The target is a DUF6881 domain-containing protein from Labrenzia sp. VG12.

Target sequence: MAMRYLKVVSIHGNLEEPNICYYEDDEDDHLWTRRVMEIFPDGTFGMASGEFEYGKTFLPTEGSISFDEIAAEVGVVPFVITQEEFERIWGRLLFRMRFEKGAGEALE

Starting minibinder sequence: MKKIFLIFAILKNGKPLTIIVEIEGDDVTVYQYDKDGKLLSSASFNIAGSQVKEFKEFIADIFKDADVLGLKYEEIN

Every structure and binding effect described here is a computed prediction, not a measurement.

## Mutant 1: A60I

The binder mutation A60I is predicted to reduce affinity sharply. In the starting design, A60 lies in the binder's helix and rests against F79, on a strand of the target. With isoleucine, no reliable bound arrangement emerges. Isoleucine branches right next to the backbone, which may suit this helical site poorly. The starting design remains the running best.

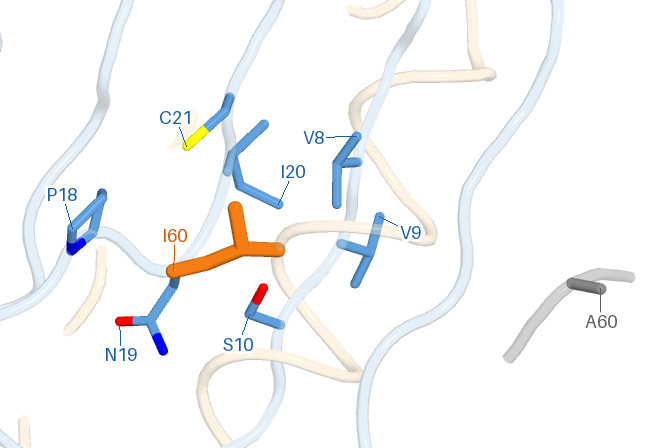
A60I overlaid on the earlier pose near target V9, N19 and I20, with the old side chain gray, the new one orange and target residues blue. Dashes in these pictures mark polar contacts in a single prediction; the description keeps to bonds found in a majority of the models.

## Mutant 2: K12Y

K12Y, in a binder loop, is expected to diminish binding greatly. The lysine forms a salt bridge with E85 on a target helix, whereas the tyrosine mutant cannot be placed on the target with confidence. An uncharged ring cannot replace that ion pair, a plausible cause of the loss. K12 stays.

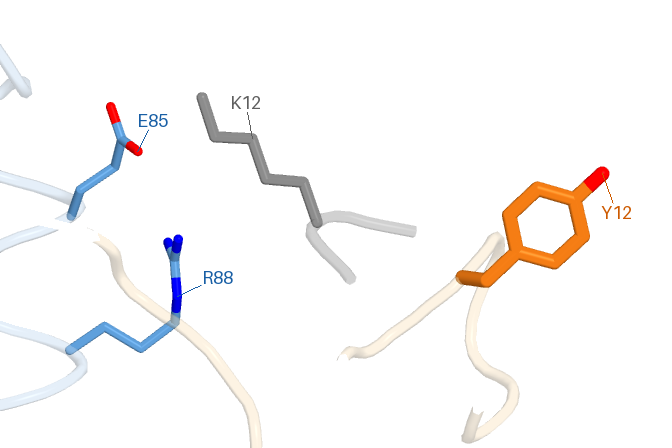
K12Y overlaid on the earlier pose, with target E85 and R88.

## Mutant 3: A60Y

With A60Y, the binder is predicted to bind more tightly. Tyrosine meets the same target residue as alanine, F79, but offers a broad aromatic face in place of a methyl group, which probably makes for better packing. It also shows that the site has room for a large residue, so shape is the likelier problem with isoleucine. This mutant becomes the running best.

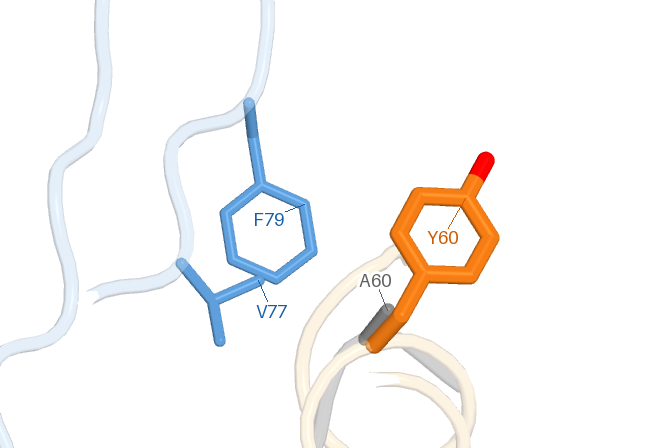
A60Y with target V77 and F79.

## Mutant 4: L71E

L71E, in the binder's last strand, is predicted to be strongly deleterious. The leucine lies against target N19, I39, F40 and P41, and the glutamate version yields no dependable model of the complex. This patch is largely nonpolar, so a carboxylate would probably shed water without finding a positive partner. The mutation is dropped.

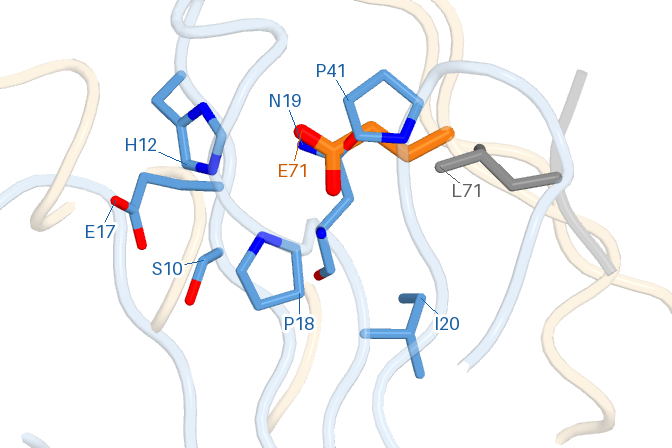
L71E overlaid on the earlier pose, with target residues including N19, I20 and P41.

## Mutant 5: F55L

Making F55L in the binder's helix is expected to reduce affinity. The phenylalanine presses on I11, a strand residue of the target, while the leucine mutant's placement is uncertain. Leucine is hydrophobic too, but it is smaller and lacks a flat ring, so it may cover I11 less well or support the helix less firmly. F55 is retained.

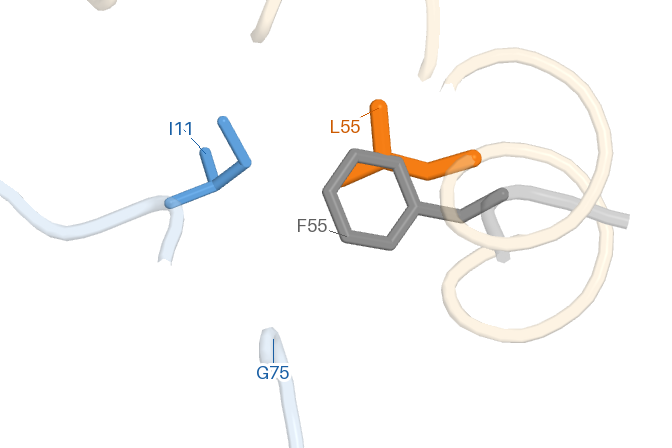
F55L with target I11 and G75.

## Mutant 6: L71A and K72R

Together, the neighboring strand mutations L71A and K72R are predicted to enhance affinity. Position 71 gives up leucine's packing against target N19, I39, F40 and P41, and its backbone now hydrogen-bonds to that of target G43. K72 only grazes target P41, and R72 is similarly peripheral, brushing P41 and D42. Elsewhere, binder F5 gains contact with target N19, and binder V68 with target I39.

A smaller side chain may let the strand settle closer, and arginine may suit the acidic D42, but neither mutation is tried alone, so the credit cannot be divided. Both enter the running best, alongside Y60.

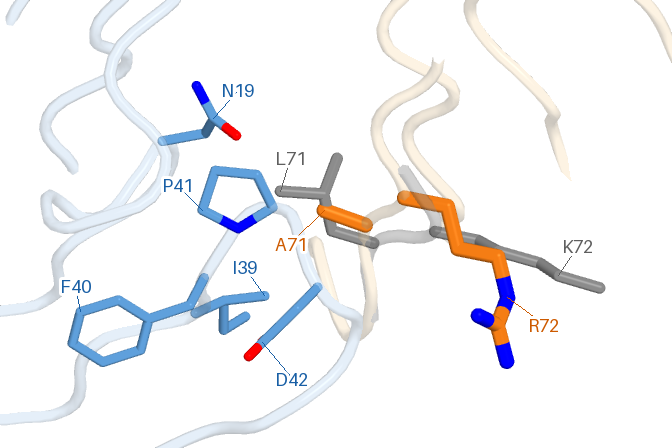
L71A and K72R with target N19, I39, F40, P41 and D42.

## Mutant 7: F63Y

A large boost in binding is predicted for F63Y, in the binder's helix. Like phenylalanine, the tyrosine packs against target V9 and F79 and hydrogen-bonds through its backbone to target K7, but it also reaches target I20. Other contacts rearrange: binder F5 trades target N19 for L15, binder I7 picks up N19, and binder I59 gains target I11, while binder V68 loses target I39.

The added hydroxyl has no identified hydrogen-bond partner, so the benefit may come from a longer side chain and a better-seated interface. Y63 joins the running best.

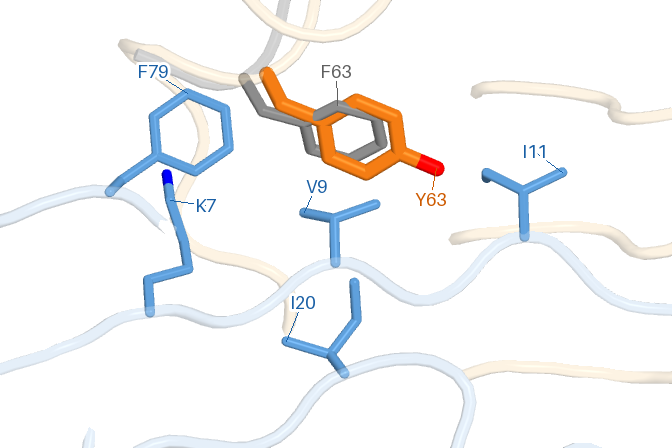
F63Y with target K7, V9, I11, I20 and F79.

## Mutant 8: I10L

I10L, in the binder's first strand, is predicted to be neutral. Isoleucine makes only glancing contact with R92 on a target helix, whereas leucine packs against it. Leaning on a flexible, probably exposed arginine may be worth little, and an added contact need not mean added affinity. The running best keeps I10.

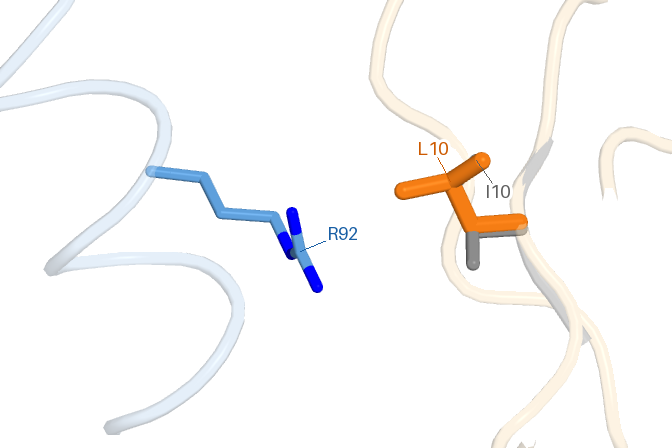
I10L with target R92.

## Mutant 9: Y60A

The helix reversion Y60A is predicted to bind much more weakly than the running best. Tyrosine's ring lies against target F79, and without it no convincing complex is obtained. This agrees with mutant 3 and suggests that the ring still matters after the changes at positions 63, 71 and 72. Y60 stays.

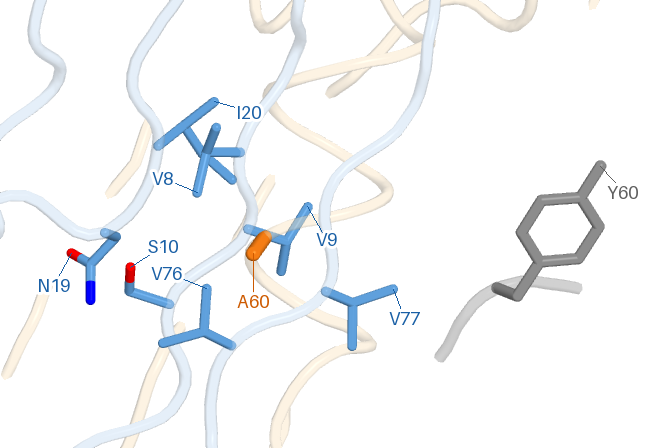
Y60A overlaid on the earlier pose, with target residues including V9, V76 and V77.

## Mutant 10: V21I and Y60A

Pairing V21I, in the binder's second strand, with Y60A is expected to diminish binding. Position 21 contacts target I11 as either valine or isoleucine, and position 60 still touches target F79. However, binder I59 loses target V9, and binder A71 loses the contact it makes with target N19 in the running best.

The penalty is milder than for Y60A alone, so the larger isoleucine may partly compensate, though the contacts do not show how. Neither mutation is kept.

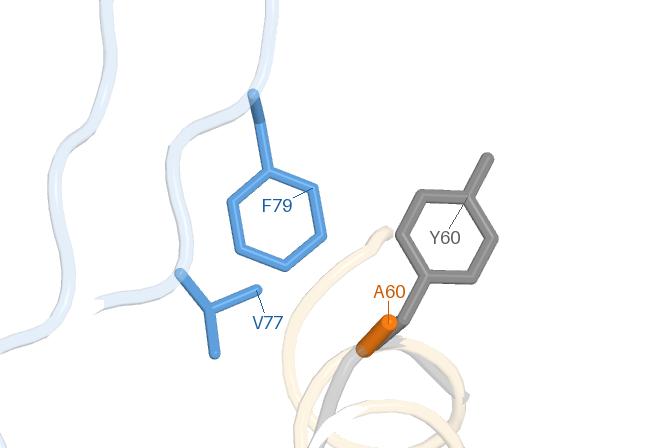
Y60A in the double mutant, with target V77 and F79.

## Mutant 11: L69K

For L69K, in the binder's last strand, the prediction is a steep fall in affinity. Leucine packs against target R92, and its backbone hydrogen-bonds to target R96. Lysine scarcely meets R92 and loses the hydrogen bond. The whole binder shifts, separating its I7, V52 and I59 from target N19, V74 and V9, respectively.

Leucine probably rests on the hydrocarbon part of the arginine, whereas lysine brings a positive charge to an already positive helix face. L69 is retained.

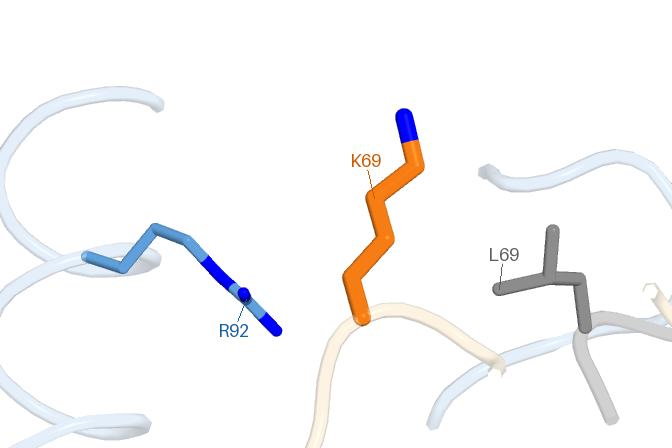
L69K with target R92, the earlier binder overlaid on the mutant's pose.

## Mutant 12: I23L

I23L is expected to leave affinity about the same. From the binder's second strand, isoleucine contacts target I11 and H12, while leucine keeps only H12. Binder V21, F55 and I59 also cover I11 in the running best, which may make this contact dispensable. With no clear gain, I23 stays.

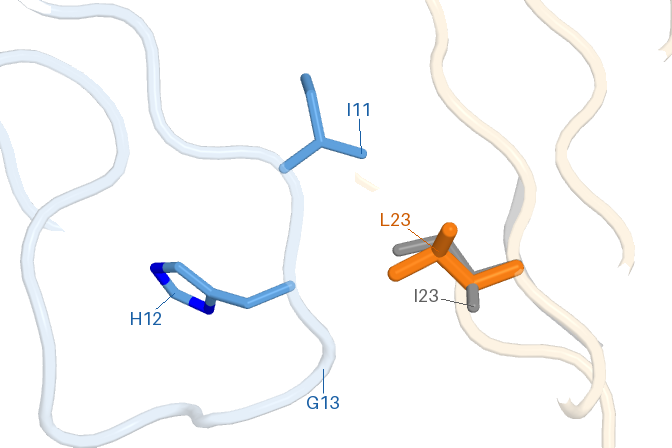
I23L with target I11, H12 and G13.

## Mutant 13: I59L

The helix mutation I59L is predicted to weaken binding severely. I59 fits against V9, I11 and V77 on the target's strands, but the leucine mutant has no well-defined docking position. Since the two side chains are isomers, shape is the likely cause: moving the branch may spoil a close fit. The running best is unchanged.

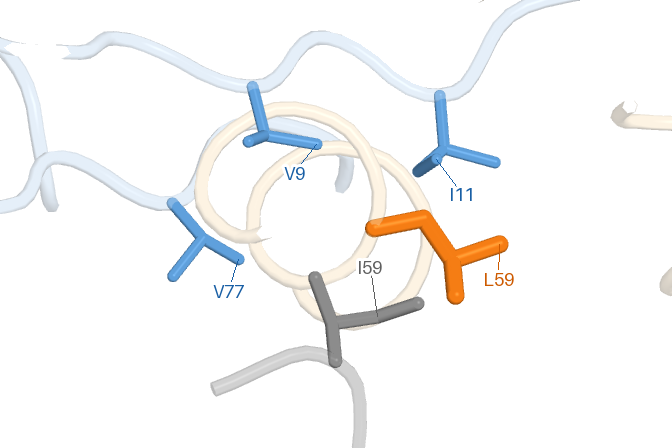
I59L overlaid on the earlier pose, with target V9, I11 and V77.

## Mutant 14: L69N

L69N is predicted to be highly deleterious. Leucine's strand position provides packing on target R92 and a backbone hydrogen bond to R96, and with asparagine the complex cannot be modelled reliably. Asparagine is uncharged, so repulsion alone cannot explain both this result and L69K. Their shared feature is the loss of a branched nonpolar side chain, which the site appears to need. L69 remains.

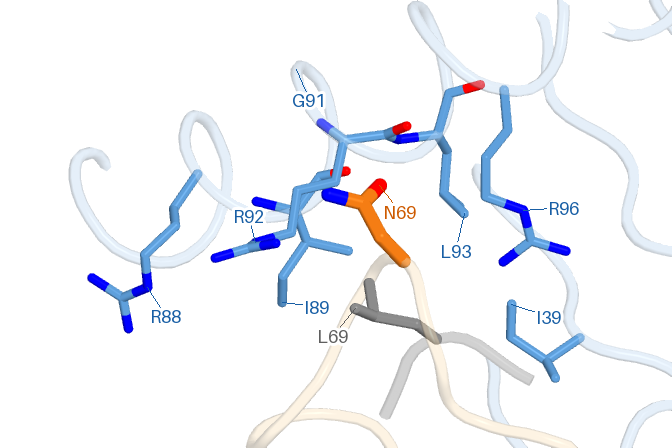
L69N overlaid on the earlier pose, with target residues including I89, R92 and R96.

## Mutant 15: A71D

With A71D, the binder is expected to bind far more weakly. The strand's alanine touches target N19 and makes a backbone hydrogen bond with G43, while aspartate leaves the binding arrangement unresolved. As with L71E, an acid is probably costly beside target I39, F40 and P41, and nearby D42 may repel it. A71 is kept.

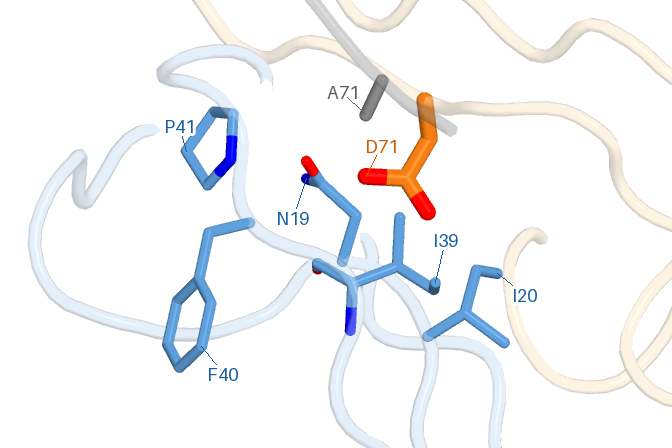
A71D overlaid on the earlier pose, with target N19, I20, I39, F40 and P41.

## Mutant 16: V28A

V28A, in the binder's third strand, is predicted to diminish binding greatly. The valine only skims target I11, yet the alanine mutant gives no trustworthy complex. So slight a contact does not explain the effect, and valine may instead be supporting the binder's own fold. V28 stays.

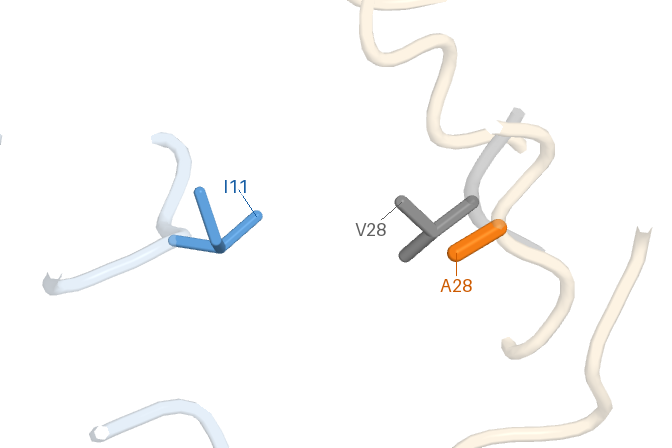
V28A with target I11.

## Mutant 17: K38E and Y60A

The combination of K38E and Y60A is expected to reduce affinity heavily. K38 sits in a binder loop with no consistent target contact, whereas Y60 packs on target F79. The double mutant cannot be positioned with confidence. Y60A alone carries a similarly large penalty, so the charge reversal offers no evident rescue, and its own effect is unknown. Both are discarded.

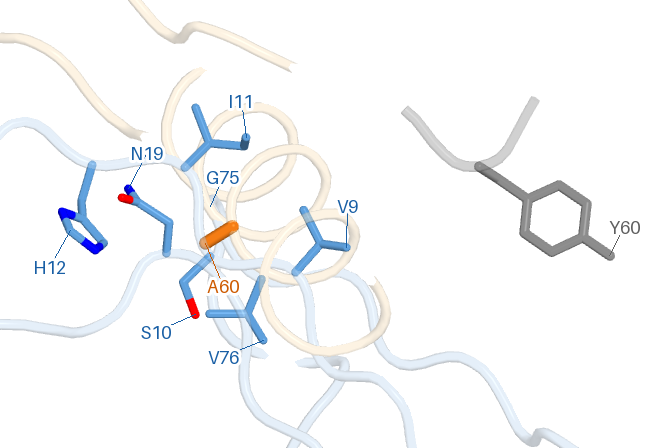
Y60A in the double mutant, overlaid on the earlier pose, with target residues including V9, I11 and V76.

## The overall best design

Mutant 7 is the overall best, carrying A60Y, F63Y, L71A and K72R. It has a confidently modelled interface and is predicted to bind much more tightly than the starting design.

Final sequence: MKKIFLIFAILKNGKPLTIIVEIEGDDVTVYQYDKDGKLLSSASFNIAGSQVKEFKEFIYDIYKDADVLGARYEEIN

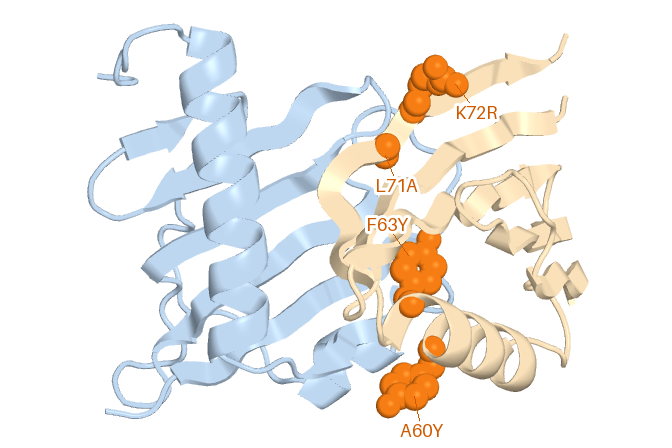
The final complex, with the target pale blue, the binder pale orange and the side chains that differ from the start as orange spheres.

## What this target wants from a binder

The predictions favor a binder helix that closely covers the target's hydrophobic strand residues V9, I11, I20, V77 and F79. That means tyrosines at binder positions 60 and 63, isoleucine at 59 and phenylalanine at 55. In the model, binder K56 adds hydrogen bonds to the target backbone at A71, E73 and V76, though it is never varied.

The binder's last strand contributes backbone hydrogen bonds to target K7, Y22, P41, G43 and R96, and a salt bridge from binder D67 to target R88. Here the predictions favor nonpolar leucine at 69, against target R92, and a small alanine at 71 together with arginine at 72. Elsewhere they favor keeping binder K12 opposite target E85, and valine at binder position 28, while positions 10 and 23 accept either isoleucine or leucine.

The changes to avoid in the binder, on these predictions, are acids at 71, polar or charged residues at 69, alanine or isoleucine at 60, and loss of the positive charge at 12. Even conservative swaps to leucine at 55 and 59 are disfavored, suggesting that this surface selects for side-chain shape as well as hydrophobicity.